# Shaping a minibinder for a YCII-related protein

The target was a YCII-related domain-containing protein from Gammaproteobacteria, possibly a single domain of it.

Target sequence: MFLINMTFVKELSEVDLFTIEHREYMAKQYEKGNMLFGGRKVPREGGIIVSKHDTLDDLMQVLENDPFIINKVATFDVVEFEPIMRAEQLQGLI

Starting minibinder, 85 residues: MTKKEIKKEFKELKKEVLKGEMPEIDREELLEVLSSILEKISNNPELAEEQLEKQLKLLKISAKRSKKRMKKKRKEKEKEKENNQ

Here is the predicted structure of the unmutated complex.
């Protein structure tokens, strides 16, 4: 699994020129089932996404085509991890 | 479109989102983005109309899809009530 830490590098008024495009792009990734869940940081400085893409290279290709990344309003860091522990409601899902 | 006309279109879309039947999560996001763009237009007169027109189009599509999702949910609830009679 991958933890994606996306960080805004522009003001929100500039980021929000691309927010709907980003949401439409990411909705396709969630629909494919490779993005599992995600949300906005609190405060709104970026986003966190958990994915189960097969390889880092597959994930990197997806992230490099994100409207936020293409338009240079965000950067990202990726950490691969193995899920070991989970709450009962997530048993069999992750 | 001129920047004045574009700004007017964003304001009209914001009014539509405030009144529209859509999931509250979708409304909150659309209003947040619309407010950010309206602030950017007011503070940055050098913004390209082409980029603003693109965002206006995408926001209109997003609002329309959100209203369709709400309409679909109502129809599904009505079918469930009919099938349970």
């Amino acid at each position: 699994m991958f933890l994606i830490n996306m960080t805004f590098v522009k003001e929100l008024s500039e980021v929000d020129l691309f927010t709907i495009e980003h949401r439409e792009y990411m909705a396709k990734q969630y629909e494919k089932g490779n993005m599992l869940f995600g949300g906005r940081k609190v405060p709104r400085e970026g986003g966190i996404i958990v994915s189960k893409h097969d390889t880092l290279d597959d994930l990197m290709q997806v992230l490099e085509n994100d409207p936020f990344i293409i338009n240079k309003v965000a950067t990202f860091d990726v950490v691969e991890f193995e899920p070991i522990m989970r709450a009962e409601q997530l048993q069999g899902l992750i | 479109m001129t920047k004045k006309e574009i700004k007017k279109e964003f304001k009209e879309l914001k009014k539509e989102v405030l009144k529209g039947e859509m999931p509250e999560i979708d409304r909150e996001e659309l209003l947040e983005v619309l407010s950010s763009i309206l602030e950017k237009i007011s503070n940055n007169p050098e913004l390209a109309e082409e980029q603003l027109e693109k965002q206006l189009k995408l926001l209109k599509i997003s609002a329309k899809r959100s209203k369709k999702r709400m309409k679909k949910k109502r129809k599904e609830k009505e079918k469930e009530k009919e099938n349970n009679q």

The site lay mainly along a helical stretch of the target, from L12 to E31, joined by R40 on a strand and R44 in a loop. It mixed hydrophobic residues such as L17, F18 and I20 with acidic ones (E14, D16, E21, E24) and basic ones (R23, K28).

All structures and binding outcomes described here were computed, not measured. Each candidate was made by mutating the current lead, meaning the best design up to that point. The first lead was the starting design, which could not be placed reliably on the target.

## 1. V33W/K54N

The first candidate combined V33W in binder helix 2 with K54N in helix 3, and predicted binding was reduced. A small branched side chain became a bulky aromatic one, and a positive charge gave way to a neutral amide. Neither design had a dependable pose, so contacts could not explain the loss.

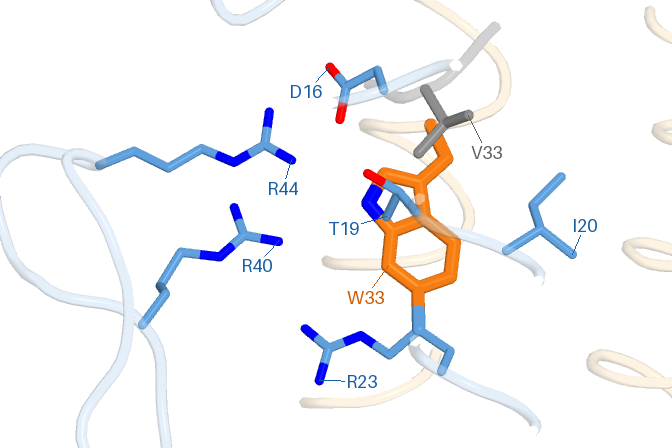
V33W with target D16, T19, I20, R23, R40 and R44, with the old side chain in gray, the new one in orange and target residues in blue. Each close-up shows one of several predicted models, with close polar atoms joined by dashes; only those that persist from model to model count as bonds in the text.

## 2. V33T

On its own, V33T reduced predicted binding. Threonine has nearly the shape of valine but replaces a methyl group with a hydroxyl. This suggested that polarity was unwelcome here, although the placement remained too uncertain to say why.

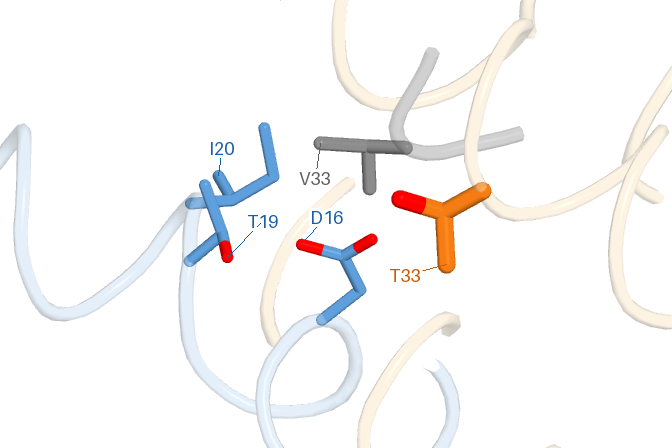
V33T with target D16, T19 and I20.

## 3. E32Y/S36Q

With E32Y/S36Q, predicted binding was reduced relative to the starting design. Binder helix 2 exchanged an acid for an aromatic ring and a small serine for a longer glutamine. No reliable pose emerged, and the effects of the two mutations could not be separated.

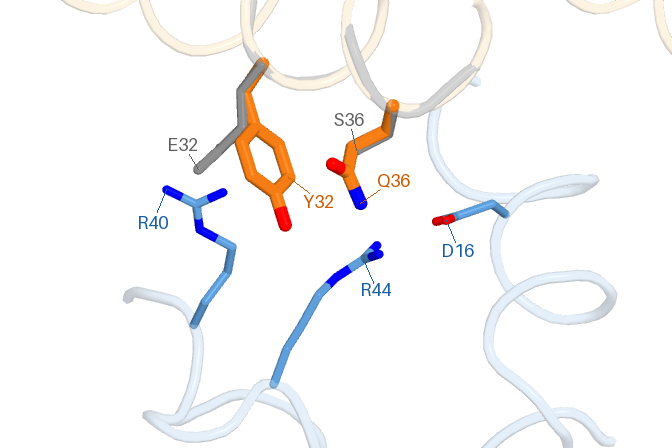
E32Y/S36Q with target D16, R40 and R44, the old binder laid onto the new pose.

## 4. E29G/Q51L

The pair E29G/Q51L left predicted binding essentially unchanged. Glycine removed an acidic side chain from binder helix 2, while leucine made helix 3 more hydrophobic. The mutations may have been neutral or may have offset each other, and there was no trustworthy pose to consult. The starting design remained the current lead.

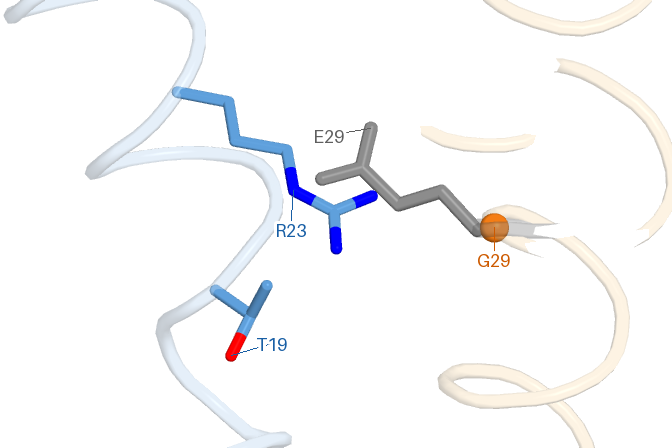
E29G with target T19 and R23.

## 5. E29D/R65Y

Introducing E29D/R65Y reduced predicted binding. Aspartate kept the negative charge at binder position 29 on a shorter side chain, and tyrosine removed a positive charge from helix 3. The binder's placement was still unresolved, leaving the cause open.

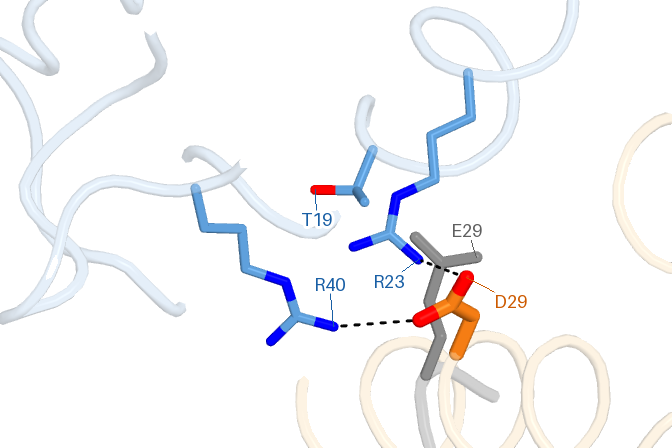
E29D with target T19, R23 and R40.

## 6. D26E/I61K

The D26E/I61K candidate improved predicted binding and became the current lead. It could also be placed on the target with confidence.

D26E lengthened an acidic side chain in helix 2, and I61K replaced a hydrophobic residue in helix 3 with a charged one. Neither new residue made consistent contact with the target, so direct interactions did not explain the gain, and neither could be credited alone. Both were carried forward.

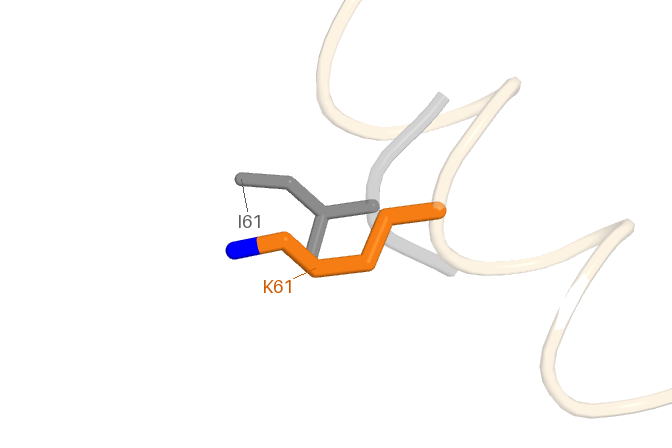
I61K, with no target residue near enough to be drawn.

## 7. E29S

The single mutation E29S reduced predicted binding. In the current lead, binder E29 formed a salt bridge, a close pairing of opposite charges, with target R23. With the short, neutral serine, the binder no longer had a reliable pose. The bridge therefore probably helped to position helix 2, a role that the earlier mutations at 29, made before there was a settled pose, could not have revealed.

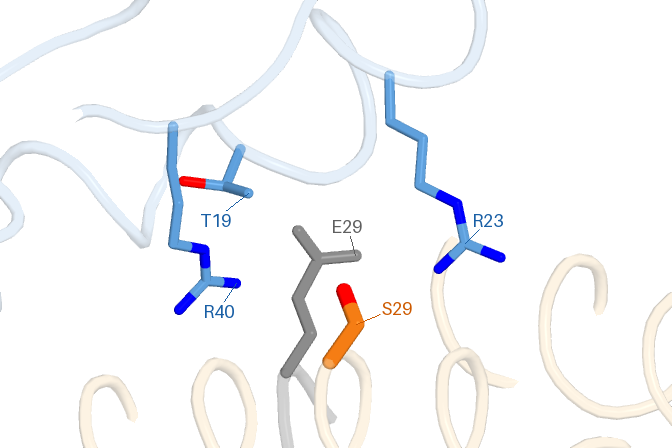
E29S with target T19, R23 and R40.

## 8. L38A

After L38A in helix 2, predicted binding was improved, and this candidate became the current lead. Neither leucine nor alanine consistently touched the target. The contacts changed elsewhere: binder E29 came to rest against target T19 and binder S62 against target I20, while binder Q55 lost a hydrogen bond to target E21.

Alanine is small and favors helices, so it may have let the binder's helices settle differently against the site. A residue need not touch the target to influence an interface.

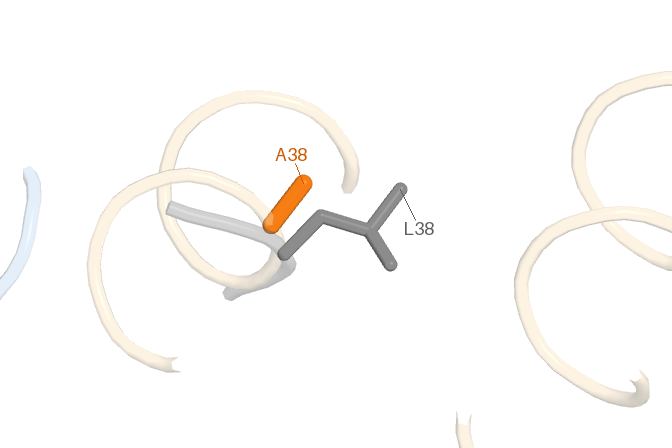
L38A, with no target residue near enough to be drawn.

## 9. V33T

Made in the new lead, V33T greatly reduced predicted binding. Binder V33 had nestled against target D16, T19 and I20, whereas the threonine variant could not be placed with confidence. A hydroxyl that enters an interface gives up hydrogen bonds to water and needs replacements. It likely found none here, while valine could cover I20 and the carbon atoms of its neighbors without that cost.

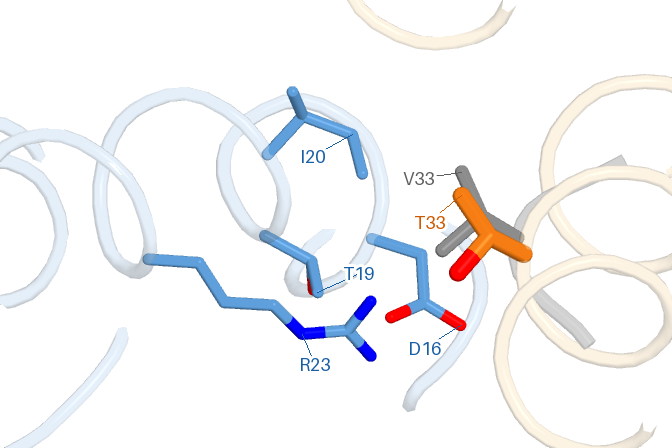
V33T with target D16, T19, I20 and R23.

## 10. K40Y/E53K

Together, K40Y/E53K reduced predicted binding. Binder K40, in helix 2, had formed a salt bridge with target E14, and tyrosine lay against target S13 and L17 instead. Position 53, in helix 3, had no lasting target contact with either charge.

Binder E32 and E39 gained contacts with target R44 and S13, respectively, and binder Q51 gained a hydrogen bond to the backbone of target L17. However, the T19 and I20 contacts that had arrived with L38A disappeared. These losses, or that of the salt bridge, may have outweighed the additions, though E53K could also have contributed.

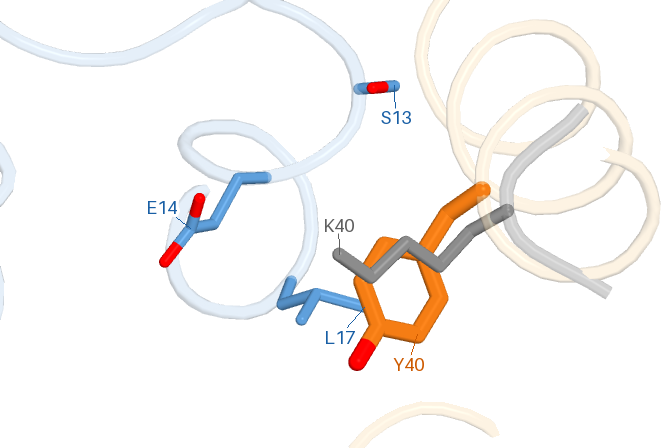
K40Y with target S13, E14 and L17.

## 11. E12K

Reversing a charge with E12K left predicted binding about the same. This position in binder helix 1 did not steadily engage the target before or after, which plausibly explained its tolerance. The mutation was not kept.

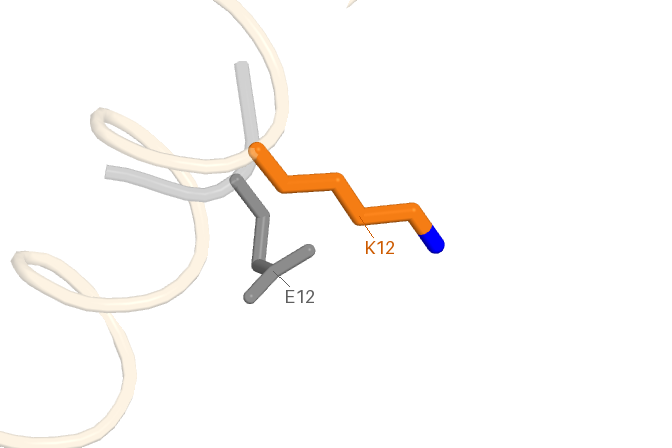
E12K, with no target residue near enough to be drawn.

## 12. F10Y/R69Y

With F10Y/R69Y, predicted binding was greatly improved, and both mutations joined the current lead. Neither position 10 in helix 1 nor position 69 in helix 3 held a steady target contact, before or after.

The new contacts came from helix 2. Binder E26, introduced in candidate 6, now formed a salt bridge with target R23, and binder L30 settled against target I20. Binder E29 shifted its packing from target T19 and R23 to R40, while remaining salt-bridged to R23. Binder S62 lost its contact with I20.

One or both tyrosines may have adjusted the arrangement of the helices, bringing an acid to an arginine and a leucine to a hydrophobic patch. Their separate contributions were not tested.

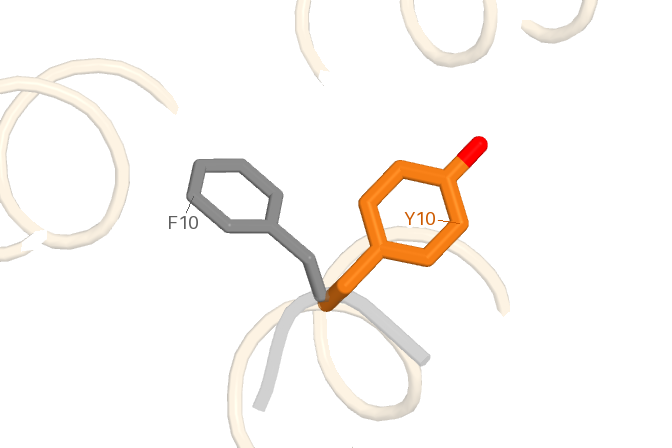
F10Y, with no target residue near enough to be drawn.

## 13. K40Y

Tested alone, K40Y sharply reduced predicted binding. In this lead, binder K40 lay against target S13 and L17, and tyrosine kept the same partners. Binder E39 gained contact with S13, while binder Q51 met target F18 and hydrogen-bonded to the L17 backbone.

Farther along helix 2, the contacts gained in candidate 12 vanished: binder E26 with target R23, E29 with R40, and L30 with I20. As in candidate 10, the rigid ring may have tilted the binder toward the S13 end of the site at the expense of the other end.

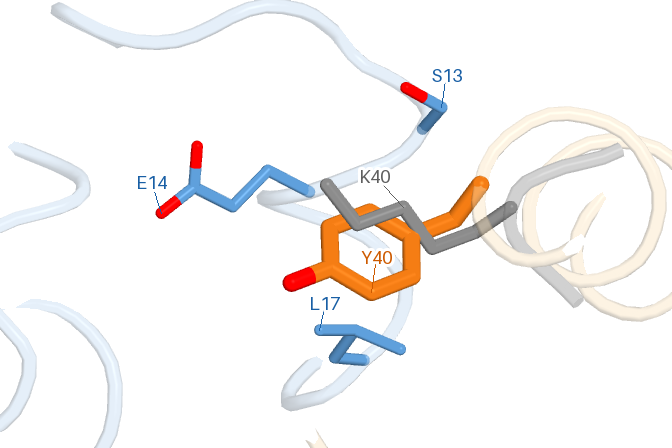
K40Y with target S13, E14 and L17.

## 14. I37G/K54Y

The I37G/K54Y candidate showed greatly reduced predicted binding and lacked a dependable pose. Binder I37 had only grazed target D16 and L17, but binder K54 had made a salt bridge with target E21 and a hydrogen bond to the L17 backbone.

Tyrosine cannot supply lysine's positive charge, and glycine tends to destabilize helices. Either the loss of a helix 3 anchor or a loosening of helix 2 could have been responsible.

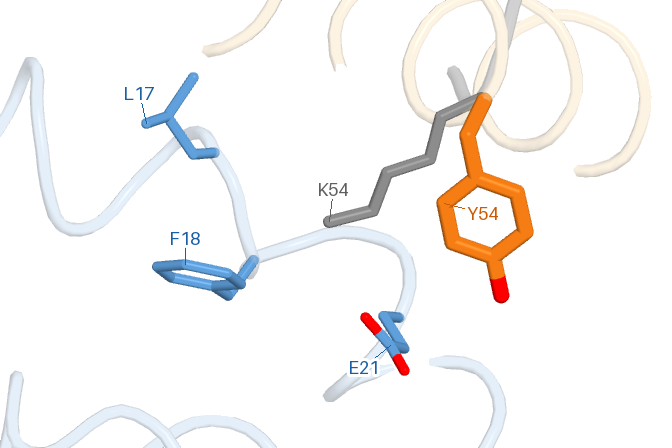
K54Y with target L17, F18 and E21.

## 15. V33T

When V33T was made in the current lead, predicted binding was again greatly reduced. Binder V33 had still been seated against target D16, T19 and I20, and threonine again left the placement uncertain. The contacts gained in candidate 12 apparently could not compensate for a polar group here.

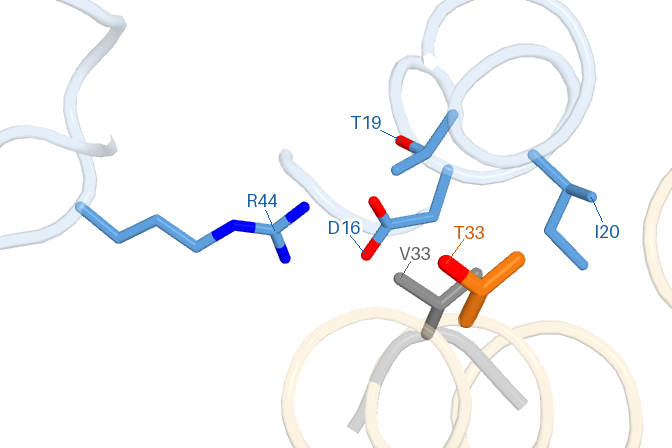
V33T with target D16, T19, I20 and R44, the variant laid onto the earlier design's pose.

## 16. M22Y/V33T

Combining M22Y/V33T reduced predicted binding. Binder position 22, in a loop, had no persistent target contact as either residue. The binder adopted a different pose, in which T33 touched target S13 in place of valine's partners D16, T19 and I20. The loss was milder than with V33T alone, but the contacts did not show how M22Y might have softened it.

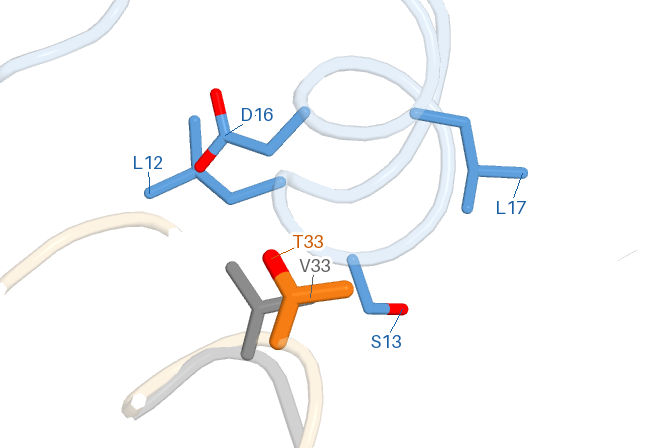
V33T with target L12, S13, D16 and L17, the old binder laid onto the new pose.

## 17. V33T/K40Y

For V33T/K40Y, predicted binding was greatly reduced. Binder T33 retained contact with target D16 but lost T19 and I20, consistent with a poorer hydrophobic fit. Binder Y40 touched target E14 as well as S13 and L17, though a neutral ring offered that acid no opposite charge. Each mutation had been unfavorable alone, and pairing them brought no rescue.

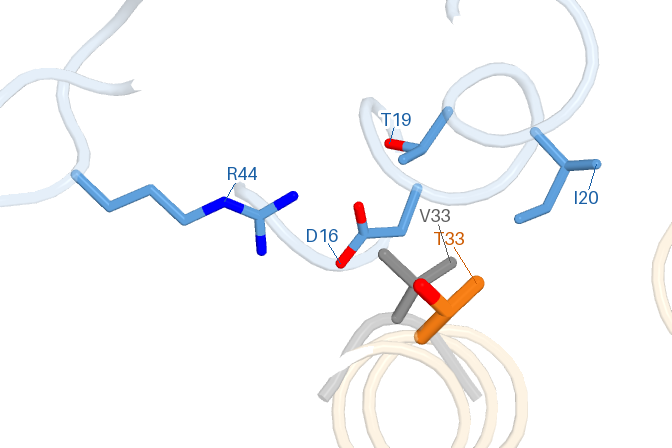
V33T with target D16, T19, I20 and R44.

## The resulting design and the target's preferences

The best design was candidate 12, carrying F10Y/D26E/L38A/I61K/R69Y. Its predicted binding was greatly improved over the start, and its interface was modelled with confidence.

Final sequence: MTKKEIKKEYKELKKEVLKGEMPEIEREELLEVLSSIAEKISNNPELAEEQLEKQLKLLKKSAKRSKKYMKKKRKEKEKEKENNQ

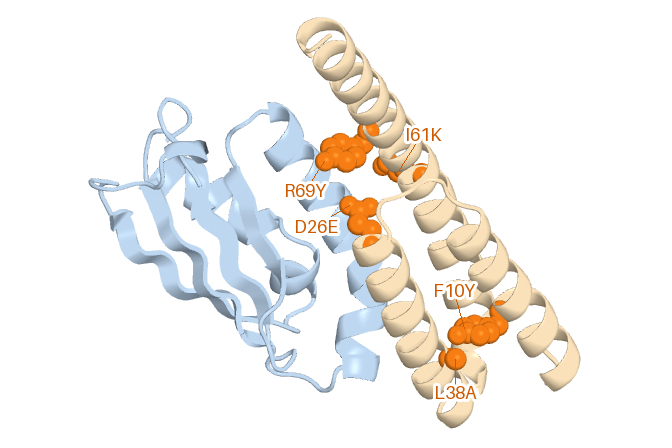
The whole final complex, with the target in pale blue, the binder in pale orange and side chains that differ from the start as orange spheres.

The predictions favored a hydrophobic center, with binder L30, V33, L58 and L59 gathered around target I20. Valine at 33 had the strongest support, while the leucines were never varied.

Around that center, they favored complementary charges. On binder helix 2, E26 and E29 paired with target R23, and E32 with target R40. On helix 3, K54 paired with target E21, and R65 with target E24. The match was imperfect, since binder K61 sat near target K28 and binder R65 near target R23.

Polar side chains completed the modelled interface. Binder S36, Q55 and S62 hydrogen-bonded to target D16, the L17 backbone and E24, respectively, while binder K40 and Q51 lay against L17. Away from the interface, the predictions favored alanine at 38 and the tyrosine pair at 10 and 69, apparently through indirect effects.

The clearest mutations to avoid were threonine at 33, tyrosine at 40 and serine at 29, along with I37G/K54Y as a pair. Overall, the predictions favored a compact nonpolar side chain at binder position 33, a flexible lysine at 40, and acids facing the target's arginines.